User: The target is a NIPSNAP domain-containing protein from Actinomycetes.

Target sequence: MTAYELRIYEAATGKMALLKDALRELAAPLMAEYGMRIAGLWSTTDDRVLYWVVEHHGTGDPDANWHGFHEDPRWTKGLAERTKGDSFVAGTQSIPLAGVAGFPPW

Starting nanobody, numbered sequentially: QVQLQESGGGLVQAGGSLRLSCAASGTISKIRVAGWYRQAPGKEREFVATITSSGKSYYADSVKGRFTISRDNAKNTVYLQMNSLKPEDTAVYYCAVSLDTGGGLDFDLAYWGQGTQVTVSS

Folding the sequences together gives this model.
Amino acid sequence: MTAYELRIYEAATGKMALLKDALRELAAPLMAEYGMRIAGLWSTTDDRVLYWVVEHHGTGDPDANWHGFHEDPRWTKGLAERTKGDSFVAGTQSIPLAGVAGFPPW
Amino acid sequence: QVQLQESGGGLVQAGGSLRLSCAASGTISKIRVAGWYRQAPGKEREFVATITSSGKSYYADSVKGRFTISRDNAKNTVYLQMNSLKPEDTAVYYCAVSLDTGGGLDFDLAYWGQGTQVTVSS
Repeated sequence: MTAYELRIYEAATGKMALLKDALRELAAPLMAEYGMRIAGLWSTTDDRVLYWVVEHHGTGDPDANWHGFHEDPRWTKGLAERTKGDSFVAGTQSIPLAGVAGFPPW
Repeated sequence: QVQLQESGGGLVQAGGSLRLSCAASGTISKIRVAGWYRQAPGKEREFVATITSSGKSYYADSVKGRFTISRDNAKNTVYLQMNSLKPEDTAVYYCAVSLDTGGGLDFDLAYWGQGTQVTVSS
């Protein structure tokens, strides 16, 4: 069963490169172990906001996948070490997505 | 919104103990991740300890074995037990939390306390 969510991350001032690095190097590989794949990741042309789509696979629902990820020591310690308590984002939003009948999978 | 109130700081002799508390209040239902950070004068803020919603804890190497983080989810309160304190532990200690809003990455420790001073005399 596949579920999708759109995530919208406004980068904190001066943190976009660090945010992208953390997504690439830390988040994405670990998400894959918890049944989550980044199906697409874009920044706005002014490089201030990330729009990214998470695809949830496996038998768990999205809440279960995120819960496992949040409890993983590689994530929690790695996040704390990279951020040192500075937020990399100024705002976040999540929008659950459903496929539209008659349009192919993306 | 959410307010965090740290307490339990103070002056203690080297080798002593302190217990810090961080109580969350306001319109908040659940803390996902909580942490303690510290900043000494003239130094960068550094990570001390974090704890997840299930109670798994992680520590900076400099405090491992001496400090213990814990949480009481029913009271939305996080604790830091600090044993075998050293003068090098002298700093302002800050509590920070991210809230459970469902999924996502915790790049935002959205709420921070004002800090509590810990001074360890030699």

Expert: All structures and changes in binding discussed here are computed, not measured.

User: What does mutating the binder's L to T at position 105 and D to T at 106 do to affinity?

Expert: It lowers predicted affinity. L105, in CDR3, nestles among target residues Y9, L23, A27, W52, W66, F69 and W75. Small, polar threonine probably fills this hydrophobic pocket poorly, though the variant cannot be reliably placed.

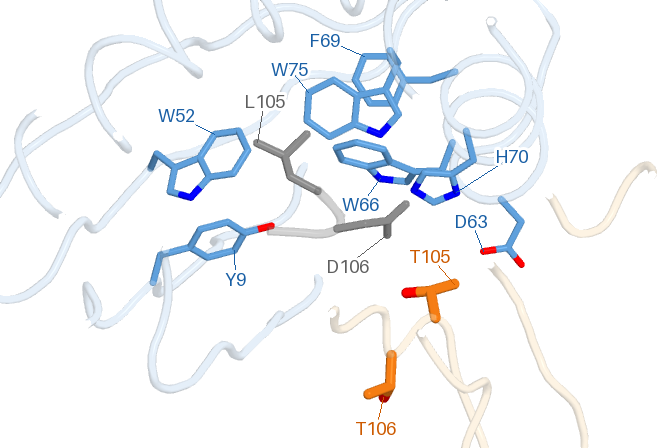
L to T at 105 and D to T at 106 overlaid on the earlier pose near target W66 and W75, with old side chains gray, new ones orange and target residues blue. Only one of the repeated predictions is pictured each time, with dashes for its possible hydrogen bonds; the text goes by what most predictions agree on, which may be fewer bonds.

User: Is L to R at 105 with D to G at 108 predicted to bind more strongly?

Expert: No, more weakly, with no dependable pose. Arginine would bring charge into that greasy pocket, while glycine would give up D108's contact with target V89.

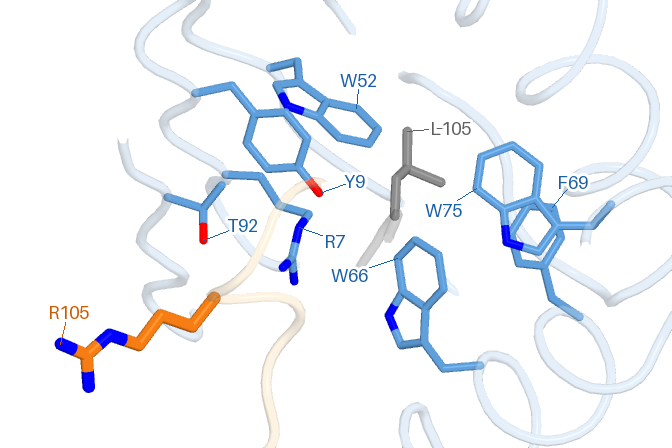
L to R at 105 overlaid on the earlier pose near target Y9, W52 and W66.

User: With T to S at 52 and G to I at 103, is the complex more or less stable?

Expert: Less stable, the prediction says. The binder's T52, in CDR2, hydrogen-bonds to and rests against target E71, and G103's backbone bonds to target R7. The new pose is uncertain, leaving the cause open.

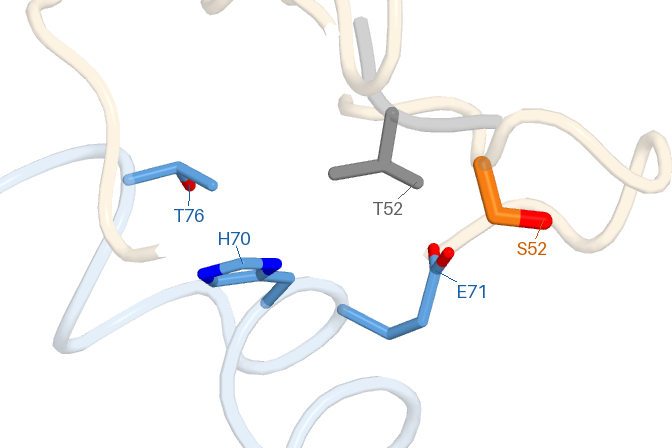
T to S at 52 near target H70, E71 and T76.

User: Do G to A at 103, L to Y at 105 and F to L at 107 weaken or strengthen association?

Expert: They are predicted to weaken it, and no clear pose emerges. F107 lies against target L19, A22, W75, L79, F88 and V89. Leucine may underfill that patch, and tyrosine may crowd L105's pocket.

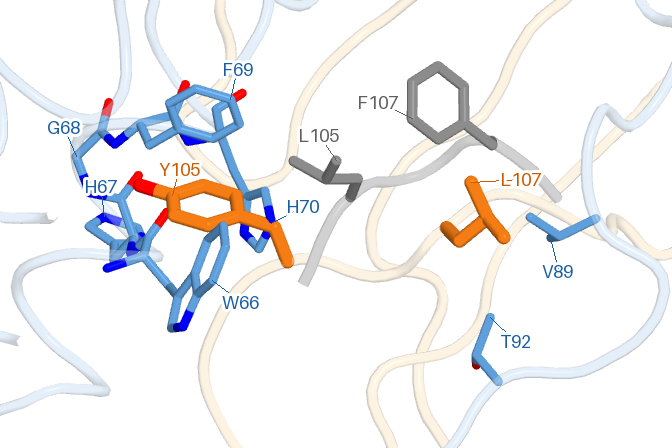
F to L at 107 and L to Y at 105 overlaid on the earlier pose near target W66, F69 and V89.

User: Describe binding with R to T at 32 and L to F at 105.

Expert: Modelled binding is weaker than the current lead's, with an unresolved pose. R32, in CDR1, leans on target H70, which threonine may not reach. Phenylalanine remains hydrophobic but may fit the pocket less well than leucine.

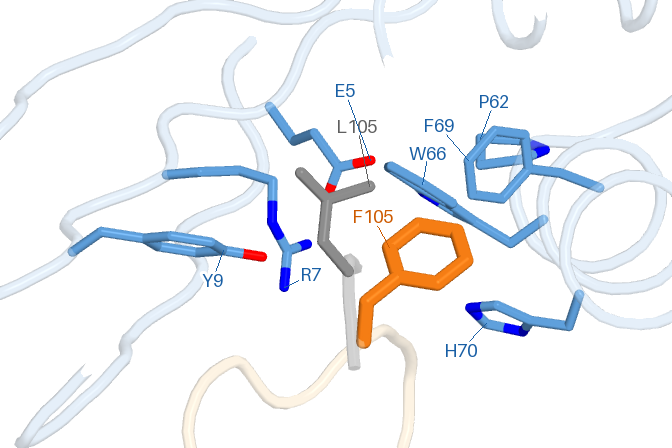
L to F at 105 overlaid on the earlier pose near target Y9, W66 and F69.

User: Does R to A at 32 with D to E at 108 lose or gain affinity?

Expert: It loses predicted affinity and has no reliable pose. Shortening R32 again may sacrifice the contact with target H70, though the accompanying mutation prevents firm blame.

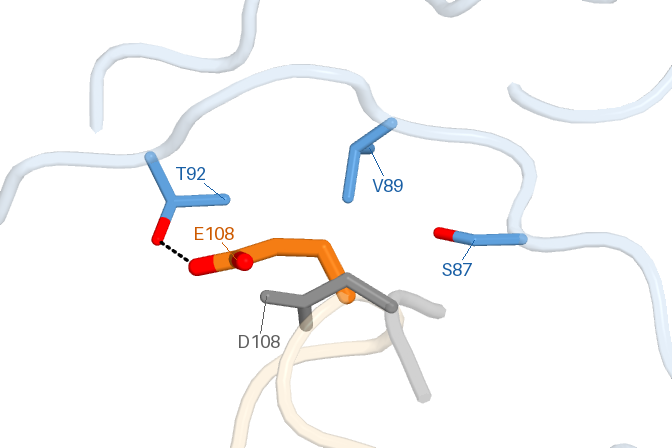
D to E at 108 near target S87, V89 and T92.

User: What do S to G at 53, S to T at 54 and G to I at 104 do?

Expert: They lower computed affinity, leaving placement uncertain. Both serines hydrogen-bond to target E71, and G104's backbone to target H70. Glycine removes a hydroxyl, and isoleucine may strain the loop at 104.

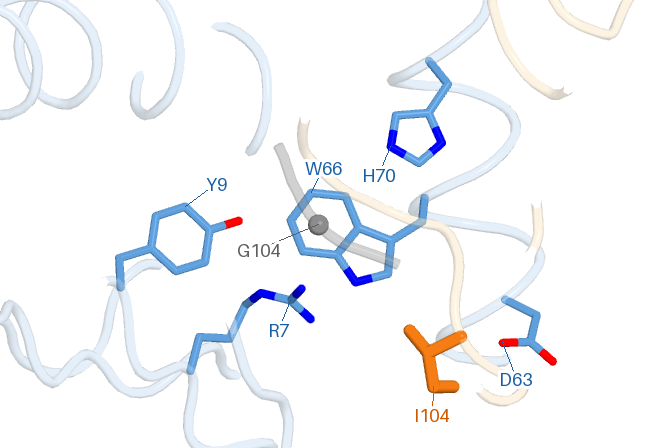
G to I at 104 overlaid on the earlier pose near target W66 and H70.

User: Is binding stronger with T to D at 50, D to E at 106 and F to L at 107?

Expert: No, it is predicted to be weaker, without a trustworthy pose. T50 and D106 only graze the target, so losing F107's ring is the likeliest explanation.

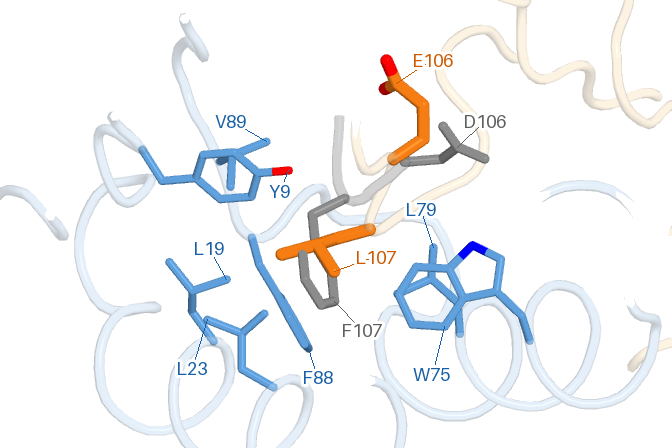
F to L at 107 and D to E at 106 near target L19, W75, L79 and F88.

User: Would Y to T at 59 and L to P at 109 make the complex more or less stable?

Expert: More stable in the model, making this the current lead. Both old residues only brushed the target. T59 now makes a backbone hydrogen bond to target K77, and P109 settles against target G85, perhaps stiffening CDR3. Binder D61 gains a salt bridge to K77, although F107 loses its backbone bond to target F88.

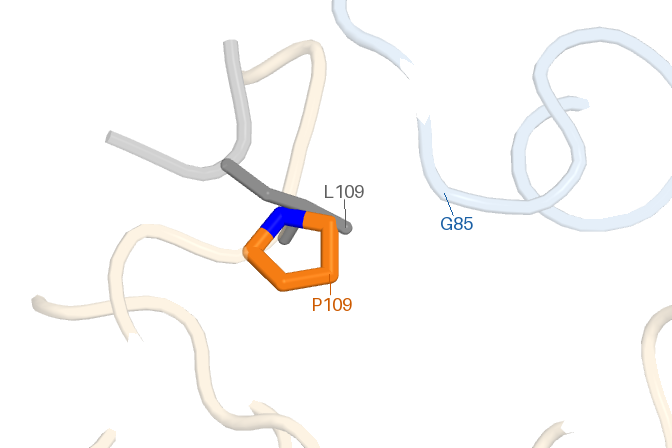
L to P at 109 beside target G85.

User: Do G to Y at 102, G to Y at 103 and F to Q at 107 weaken or strengthen association?

Expert: They greatly weaken predicted association, and the pose is unclear. Polar glutamine seems ill-suited to F107's hydrophobic patch, and two tyrosines may crowd the loop near target R7 and H70.

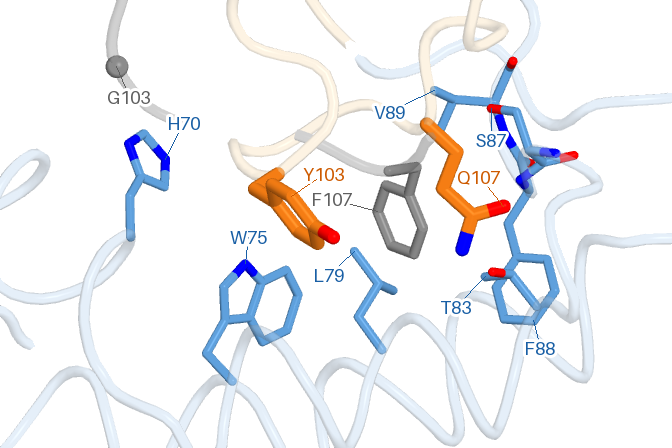
F to Q at 107 and G to Y at 103 overlaid on the earlier pose near target H70, W75 and F88.

User: How does D to G at 106 with D to Y at 108 compare with the current lead?

Expert: It is expected to bind more weakly. Glycine forfeits the hydrogen bond D106 now makes to target W75, while tyrosine merely skims target S87 and V89, apparently offering little compensation.

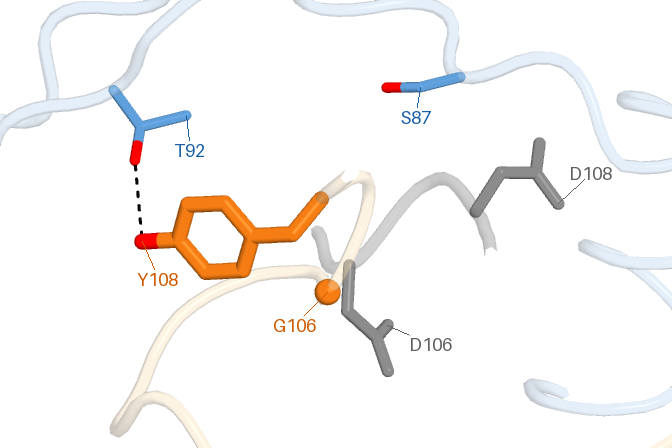
D to Y at 108 and D to G at 106 near target S87 and T92, with the old binder overlaid on the new pose.

User: Do T to I at 50 and G to R at 103 lose or gain affinity?

Expert: They gain predicted affinity, and both carry forward. R103 keeps the backbone bond to target R7, adds salt bridges to the target's acidic E5 and D63, and lies against its W66. I50 reaches target T76. These gains seem to outweigh lost CDR2 contacts with target E71 and K77.

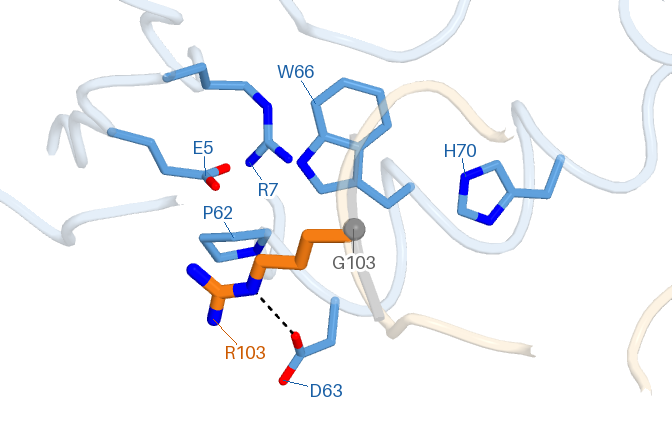
G to R at 103 near target E5, R7, D63 and W66.

User: What do Y to E at 58 and D to E at 108 do?

Expert: They raise computed affinity and join the current lead. Position 58 loses its hydrogen bond to target E71's backbone but stays against target P73 and K77, whose positive charge may favor glutamate. T59 regains its bond to K77. E108 only brushes target S87, V89 and T92, where D108 pressed against S87.

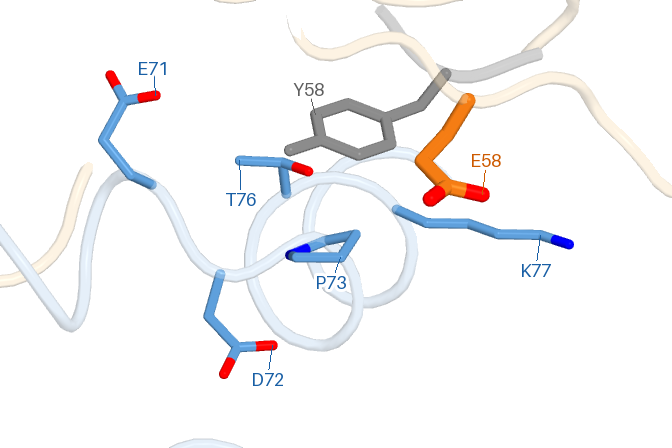
Y to E at 58 near target E71, P73 and K77.

User: Is binding stronger with I to T at 50, S to A at 57 and A to R at 110?

Expert: Yes, predicted binding is stronger, and all three are kept. R110 reaches target G85, where alanine made no lasting contact, and F107 recovers its backbone bond to target F88. Positions 50 and 57 contribute little direct contact, hinting that R103 drove the earlier gain.

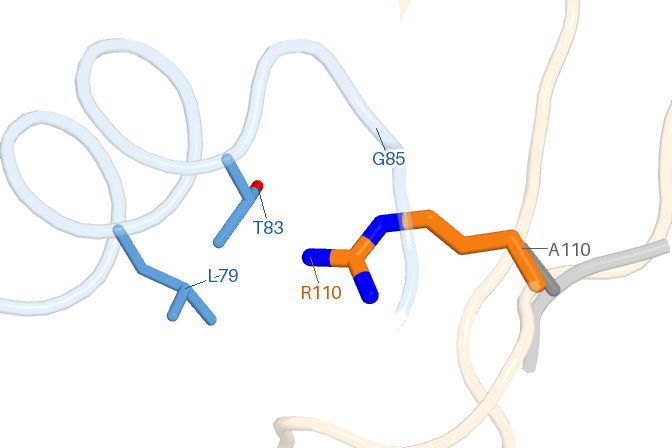
A to R at 110 near target L79, T83 and G85.

User: With E to R at 58, T to S at 59 and G to S at 104, is the complex more or less stable?

Expert: Far less stable computationally, with no convincing pose. Arginine could repel target K77, which E58 and T59 both contact, and serine may disturb G104's backbone bond to target H70.

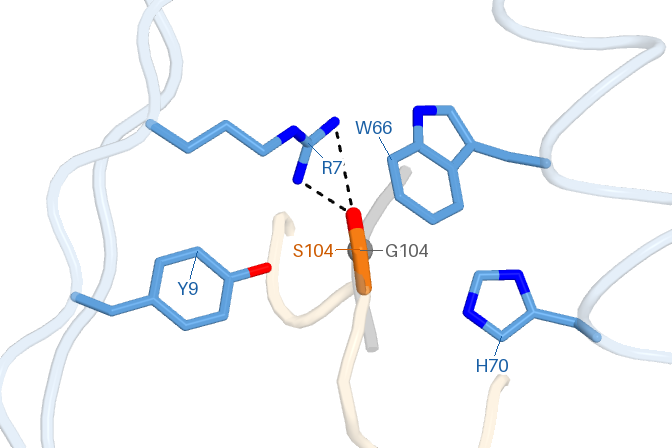
G to S at 104 near target W66 and H70.

User: Do E to Y at 58 and E to D at 108 weaken or strengthen association?

Expert: They sharply weaken it in the model. Tyrosine recovers the bond to target E71's backbone, but positions 58 and 59 both lose target K77. The shorter aspartate drops the hydrogen bond E108 now makes to target T92.

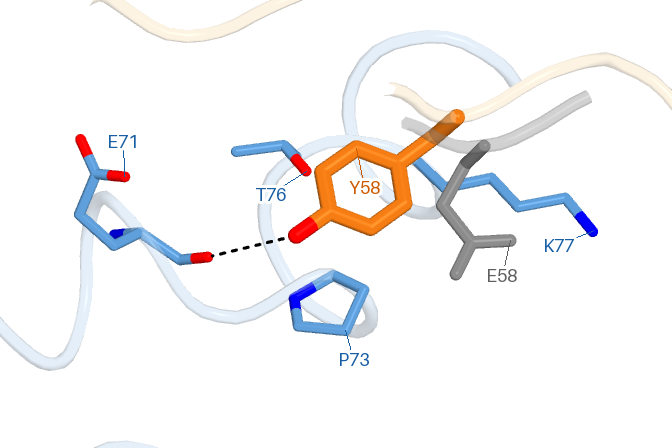
E to Y at 58 near target E71, P73 and K77.

User: Describe binding with K to I at 56, E to F at 58 and E to D at 108.

Expert: Predicted binding is much weaker than the current lead's. I56 gains packing against target E71 and P73, and F58 still touches target K77, but without a complementary charge. T59's bond to K77 and position 108's to target T92 disappear again.

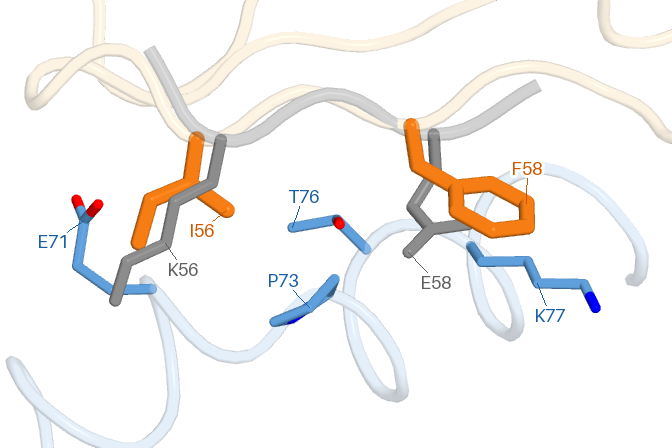
E to F at 58 and K to I at 56 near target E71, P73 and K77.

User: Which design is best overall?

Expert: The current lead, with A57, E58, T59, R103, E108, P109 and R110. It is predicted to bind far better than the starting nanobody, with a confidently modelled interface.

Final sequence: QVQLQESGGGLVQAGGSLRLSCAASGTISKIRVAGWYRQAPGKEREFVATITSSGKAETADSVKGRFTISRDNAKNTVYLQMNSLKPEDTAVYYCAVSLDTGRGLDFEPRYWGQGTQVTVSS

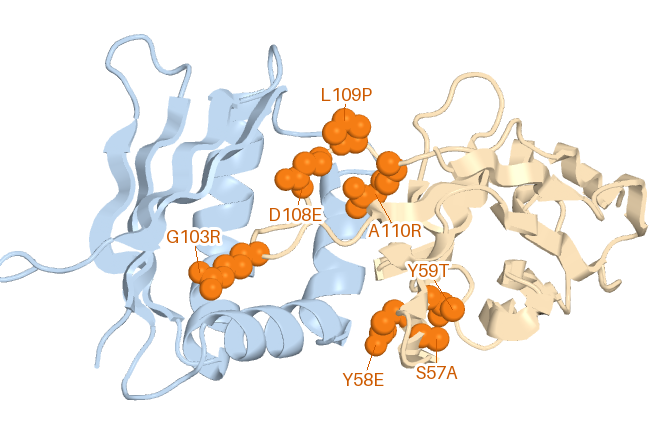
The final complex, with the target pale blue, the binder pale orange and side chains differing from the start as orange spheres.

User: What does this target want from a binder?

Expert: The predictions favor hydrophobic CDR3 anchors, leucine at 105 and phenylalanine at 107, with glycine at 104. Around them, they favor R103 for the target's acidic E5 and D63, D106 for its W75, E108 for its T92, and P109 and R110 along its G85 to S87 loop.

Elsewhere, the preferred binder has E58 and T59 beside target K77, hydroxyls at 52 and 54 for target E71, and R32 against target H70.

The predictions discourage replacing either anchor, enlarging G104, shortening R32, or exchanging E58 for a basic or aromatic residue. Because mutations always come in combination, each individual preference remains an inference.